The target is a PIN-family toxin from a Lautropia toxin-antitoxin system, possibly one domain of it: MKLLLDTQVMKAWLTGATDRLSAETIALLQDPQNERYYSTASIWELSLKEGMGASNVKLNPHQVVTELKEQGFIELSLRAATLWRAFRLSSRIQRDPFDRLLLAQAQQKGLKLLTVDPQMLQHELPEVLAA

The starting design is a 68-residue helical minibinder: QSIEDLSEEERKEARRKVLRFLDLYKNGEPITEEDYEGFYVGLLYVTLDTSEEAEEVKKKVIEIFFNR

The target site combines helix residues, including Trp44, Leu48, Lys49, Phe87, Pro97, Phe98 and Arg100, with loop residues such as Met52 and Arg95. All structures and binding outcomes here are computed predictions, with no experiment behind them. Each mutant is built on and compared with the reference, the best design so far. Mutations always refer to the binder.

Q: Is the binder with Tyr36Ser/Leu44Ile predicted to be weaker or stronger?

A: Weaker. Both positions lie in helix 2. Tyr36 rests against the target's Phe87, Pro97 and Arg100 and hydrogen-bonds to Arg100 and the Arg95 backbone, while Leu44 meets the target's Trp44. The mutant cannot be placed reliably. Serine is probably too short to replace tyrosine, but the two effects cannot be separated.

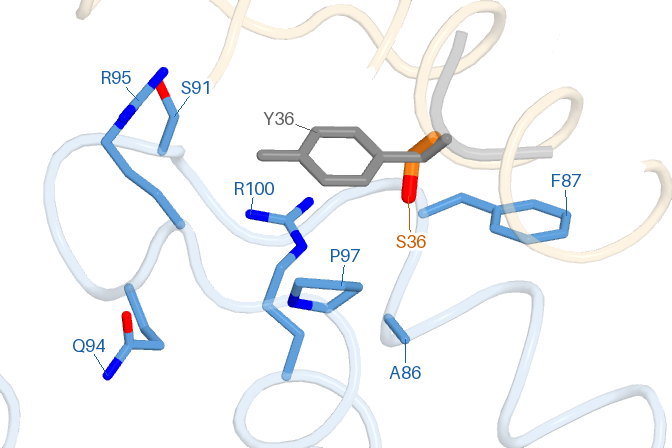
Tyr36Ser near Phe87, Arg95, Pro97 and Arg100, with the old side chain gray, the new one orange and target residues blue. Throughout, dashed lines are the polar contacts of just the one model drawn; the text follows the consensus of the predictions, so the two can differ.

Q: Is predicted binding to the target enhanced by Leu44Ala?

A: Yes, enhanced. Leucine lies against the target's Trp44, whereas alanine only grazes it. The smaller side chain may relieve crowding, though the contacts alone do not explain the gain. This mutant becomes the reference.

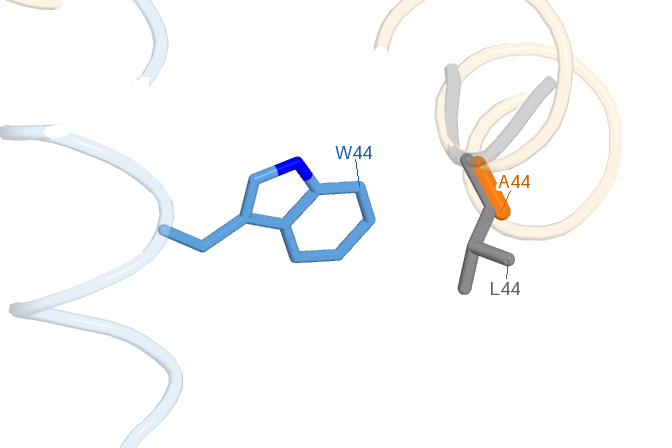
Leu44Ala beside the target's Trp44.

Q: Is Tyr40Met/Ile62Gln expected to make this binder stickier?

A: No, less sticky. In helix 2, Tyr40 fits among the target's Leu83, Ala86, Phe87, Pro97 and Leu101 and hydrogen-bonds to the Pro97 backbone. Methionine keeps Phe87 and Leu101 and reaches Trp44, but gives up the rest, having no hydroxyl to donate. In helix 3, polar Gln62 keeps the target's Leu48 and Lys49 but loses Met52. Either change could be responsible.

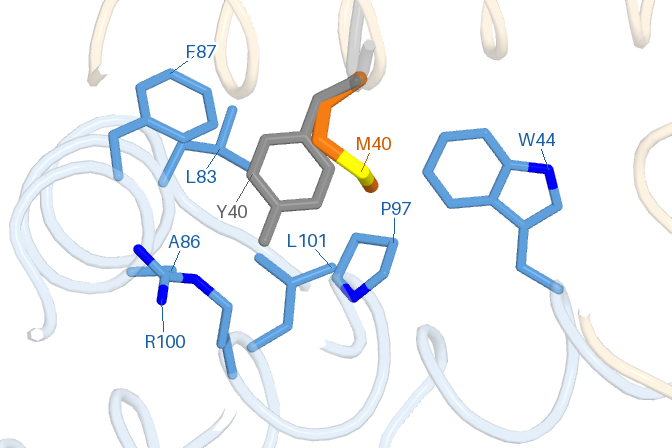
Tyr40Met among the target's Trp44, Leu83, Phe87, Pro97 and Leu101.

Q: Does predicted binding survive Tyr25Gln/Glu29Asp intact?

A: No, it weakens. Tyr25 in helix 1 lies against the target's Arg95 and Asp96, and both it and the loop residue Glu29 make backbone hydrogen bonds to Arg95. The mutant has no dependable pose. Losing the aromatic ring is a plausible cause, but the shorter acid may also contribute.

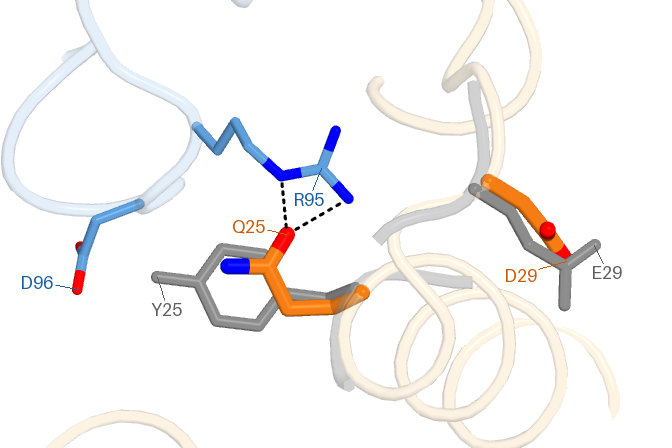
Tyr25Gln/Glu29Asp near the target's Arg95 and Asp96.

Q: Weaker or stronger, as modelled: the binder with Glu37Lys?

A: Neither. This helix 2 position touches the target's Phe87 with either charge, perhaps because both side chains offer the ring a stretch of hydrocarbon. Elsewhere, the binder's Phe66 slips off the target's Leu48. The reference keeps Glu37.

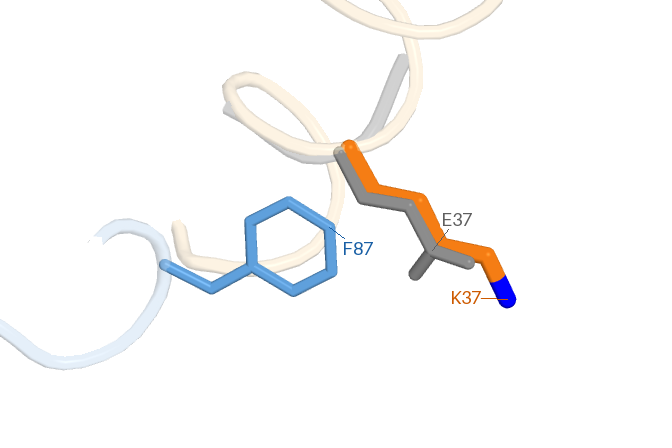
Glu37Lys beside the target's Phe87.

Q: Does Tyr40Trp enhance computed binding?

A: No, it is diminished, and the pose becomes uncertain. Tryptophan is aromatic but bulkier and lacks the hydroxyl. It probably cannot reproduce tyrosine's fit between the target's Phe87 and Leu101, or its hydrogen bond to the Pro97 backbone.

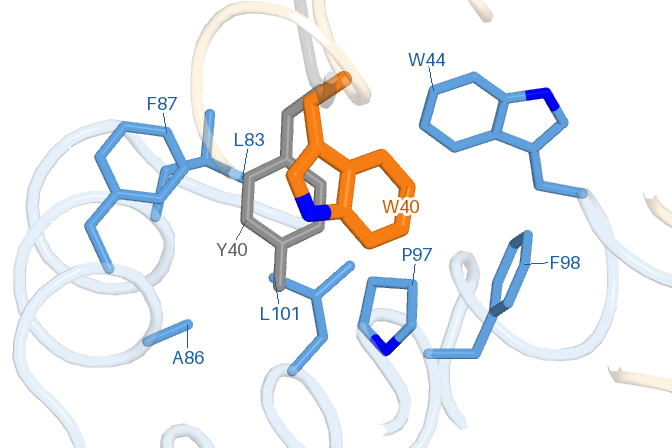
Tyr40Trp among the target's Trp44, Phe87, Pro97, Phe98 and Leu101.

Q: Is Phe21Arg predicted to make the binder stickier?

A: No, far less sticky. Phe21 extends from helix 1 onto the target's Pro97, and with arginine no trustworthy complex emerges. A charged group likely suits this nonpolar contact poorly, especially near the target's Arg95, and might also unsettle the binder's fold.

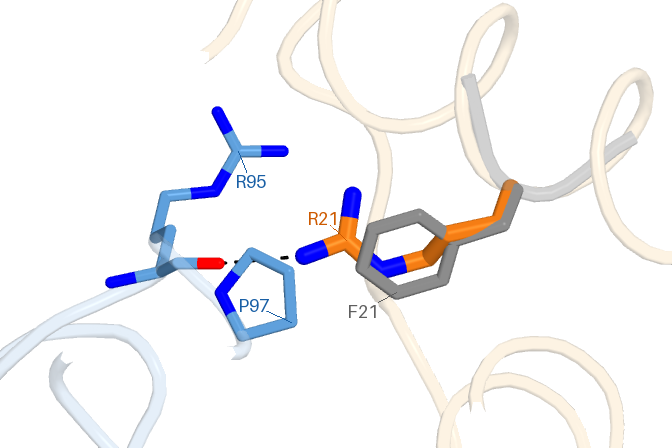
Phe21Arg near the target's Arg95 and Pro97.

Q: Is binding expected to survive Gly28Ser intact?

A: Yes, intact, though no better. Both residues at this loop position merely brush the target's Arg95. Elsewhere, the binder's Glu33 no longer leans on the target's Arg88, nor its Phe66 on Leu48, at little apparent cost. Gly28 stays.

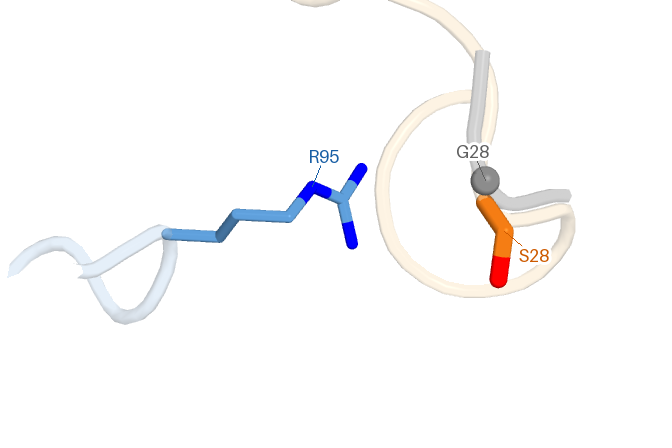
Gly28Ser beside the target's Arg95.

Q: Is the binder with Glu29Leu computed to be weaker or stronger?

A: Neither. The hydrogen bond to the target's Arg95 comes from the binder's backbone, so leucine makes it just as glutamate does. The negative charge seems dispensable. The reference is unchanged.

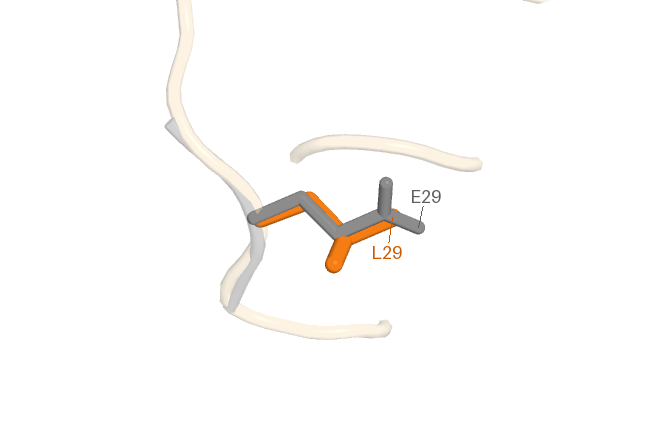
Glu29Leu, with no target residue close enough to be drawn.

Q: Is modelled binding enhanced by Tyr36Trp?

A: No, greatly diminished, with no reliable placement on the target. The larger ring system probably fits badly among the target's Phe87, Pro97 and Arg100, and it has no hydroxyl to link Arg100 with the Arg95 backbone. Being aromatic appears insufficient here.

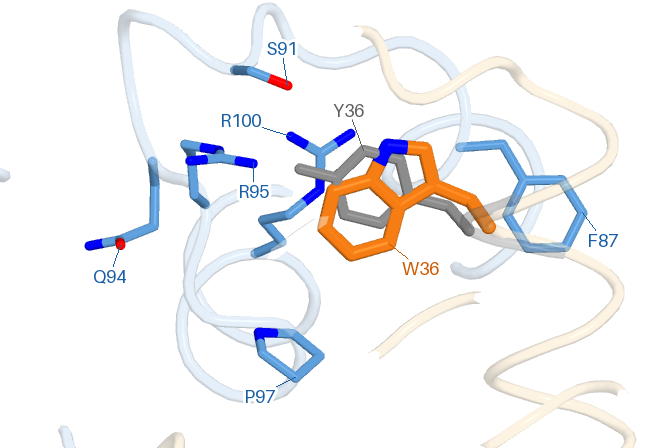
Tyr36Trp near the target's Phe87, Arg95, Pro97 and Arg100.

Q: Should Tyr40Ser make the binder stickier, by prediction?

A: No, far less sticky, and the binding mode is unresolved. Serine keeps a hydroxyl, but is probably too short to reach the target's Pro97 backbone and would leave the nonpolar pocket empty. Together with the methionine and tryptophan mutants, this suggests that both tyrosine's shape and its reach matter.

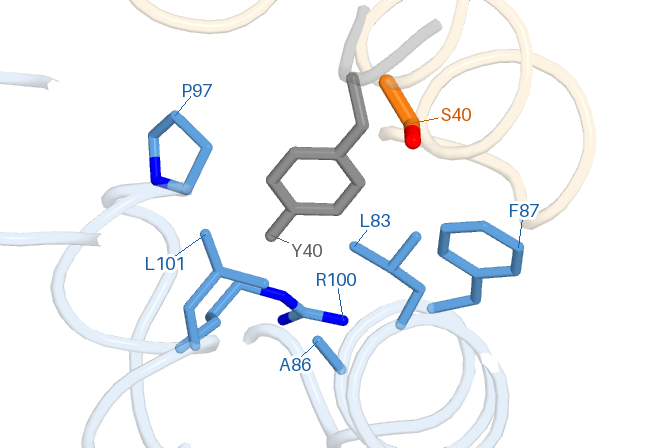
Tyr40Ser, laid onto the earlier design's pose, among the target's Leu83, Phe87, Pro97 and Leu101.

Q: Does computed binding survive Ile62Val/Phe66Leu intact?

A: Yes, and it improves. Both helix 3 residues shrink but stay hydrophobic. Val62 retains the target's Leu48, Lys49 and Met52. Leu66 retains Glu45, Leu48, Lys49 and Phe98 and adds a backbone hydrogen bond to Lys49. The helix may sit more comfortably, though neither mutation can be credited alone. Both enter the reference.

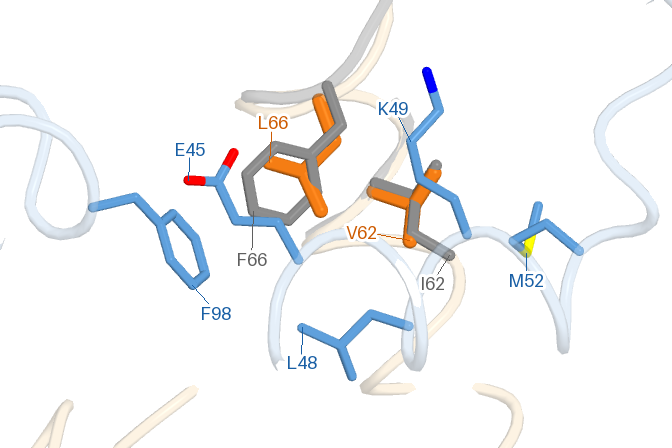
Ile62Val/Phe66Leu facing the target's Glu45, Leu48, Lys49, Met52 and Phe98.

Q: Weaker or stronger in prediction: the binder with Val62Lys/Asn67Phe?

A: Weaker. Lys62 keeps only the target's Lys49, a like charge, and loses Leu48 and Met52. Near the end of helix 3, Asn67 skims Lys49, while Phe67 finds no lasting partner. The binder's Leu66 also loses its hydrogen bond and its Phe98 contact. Charge on a largely nonpolar patch is a likely cause, but is not tested alone.

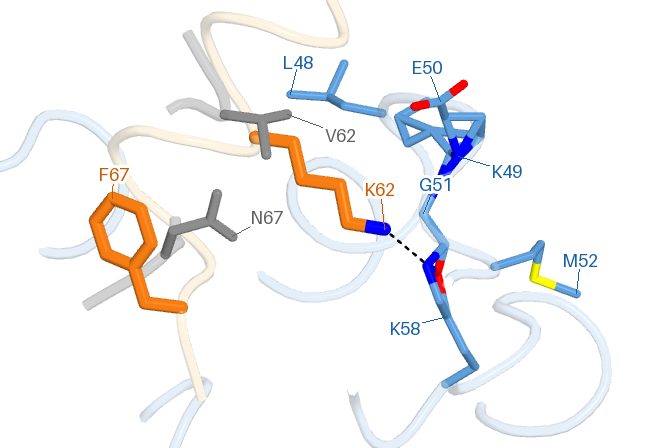
Val62Lys/Asn67Phe near the target's Leu48, Lys49 and Met52.

Q: Is binding predicted to be enhanced by Glu29Lys/Glu33Pro?

A: Yes, enhanced. Lys29 preserves the backbone hydrogen bond to the target's Arg95. Pro33 still touches the target's Phe87 but gives up glutamate's salt bridge to Arg88. The contacts do not account for the gain; proline may stabilize the start of helix 2, where it is often well tolerated. The pair is carried forward, with their separate contributions unknown.

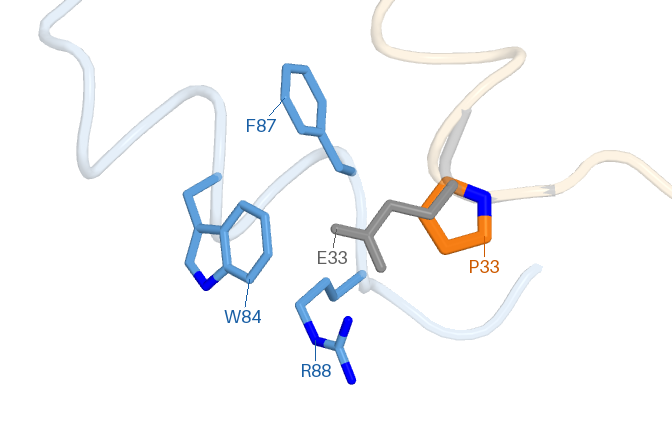
Glu33Pro near the target's Trp84, Phe87 and Arg88.

Q: Does Phe65Ile make the modelled binder stickier?

A: Yes, stickier. From helix 3, isoleucine meets the target's Pro97 and Phe98 just as phenylalanine does, perhaps with less crowding. Elsewhere, the binder's Tyr25 gains contact with the target's Asp96, while Val61 leaves Phe98 and Leu66 loses its hydrogen bond to Lys49, which therefore seems nonessential. This mutant becomes the reference.

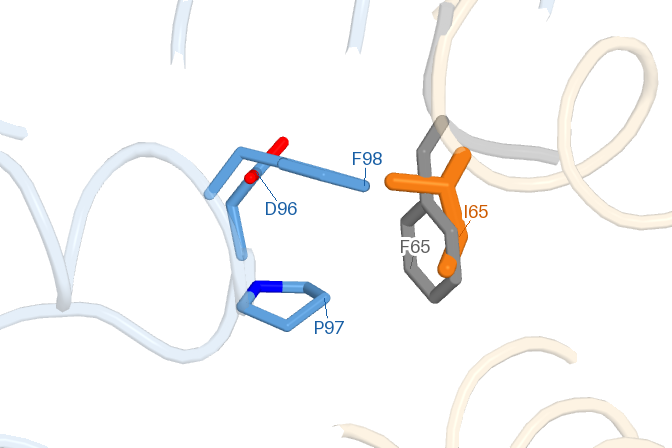
Phe65Ile beside the target's Asp96, Pro97 and Phe98.

Q: Is binding predicted to survive Tyr36Gln intact?

A: No, it weakens sharply. Glutamine still touches the target's Phe87 and hydrogen-bonds to Arg100, but loses the packing against Pro97 and Arg100 and the bond to the Arg95 backbone. The binder's Ile65 also leaves the target's Phe98. A polar tip apparently cannot replace a ring and hydroxyl working together. Tyr36 stays.

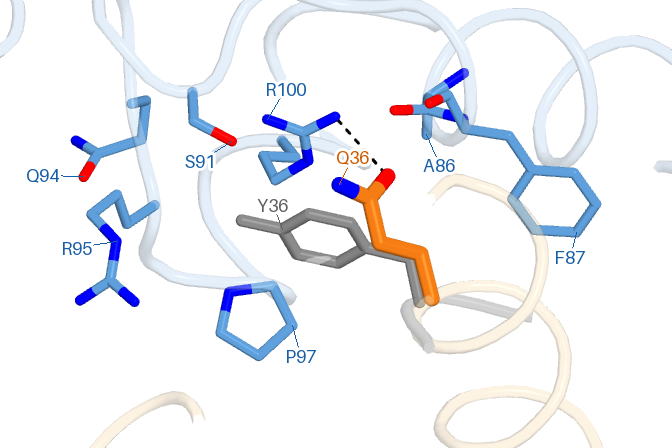
Tyr36Gln among the target's Phe87, Arg95, Pro97 and Arg100.

The best design overall carries Glu29Lys/Glu33Pro/Leu44Ala/Ile62Val/Phe65Ile/Phe66Leu. It has a confidently modelled interface and is predicted to bind far better than the start.

Its sequence is: QSIEDLSEEERKEARRKVLRFLDLYKNGKPITPEDYEGFYVGLAYVTLDTSEEAEEVKKKVVEIILNR

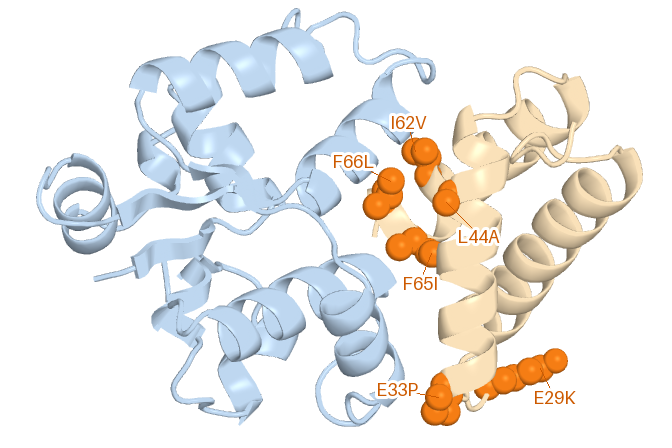
The whole final complex, with the target pale blue, the binder pale orange and side chains that differ from the start as orange spheres.

The predictions favor a binder that surrounds the target's Pro97 with aromatic side chains. Tyr36 and Tyr40 carry this core, each pairing ring contacts with a hydrogen bond to the target's backbone, and Phe21 adds a nonpolar contact. Tyr25 and the backbone at position 29 hold the target's Arg95, while the side chain at 29 can vary.

Around that core, the predictions favor modest nonpolar residues: Ala44 by the target's Trp44, and Val62, Ile65 and Leu66 along its Leu48, Met52, Pro97 and Phe98. Positions 28 and 37 tolerate the changes tried, and the salt bridge from position 33 appears expendable. The changes to avoid are replacing Tyr36 or Tyr40, even with tryptophan, and putting arginine at 21. Polar or charged residues at 62 and loss of the ring at 25 also look unfavorable, although those are seen only in double mutants.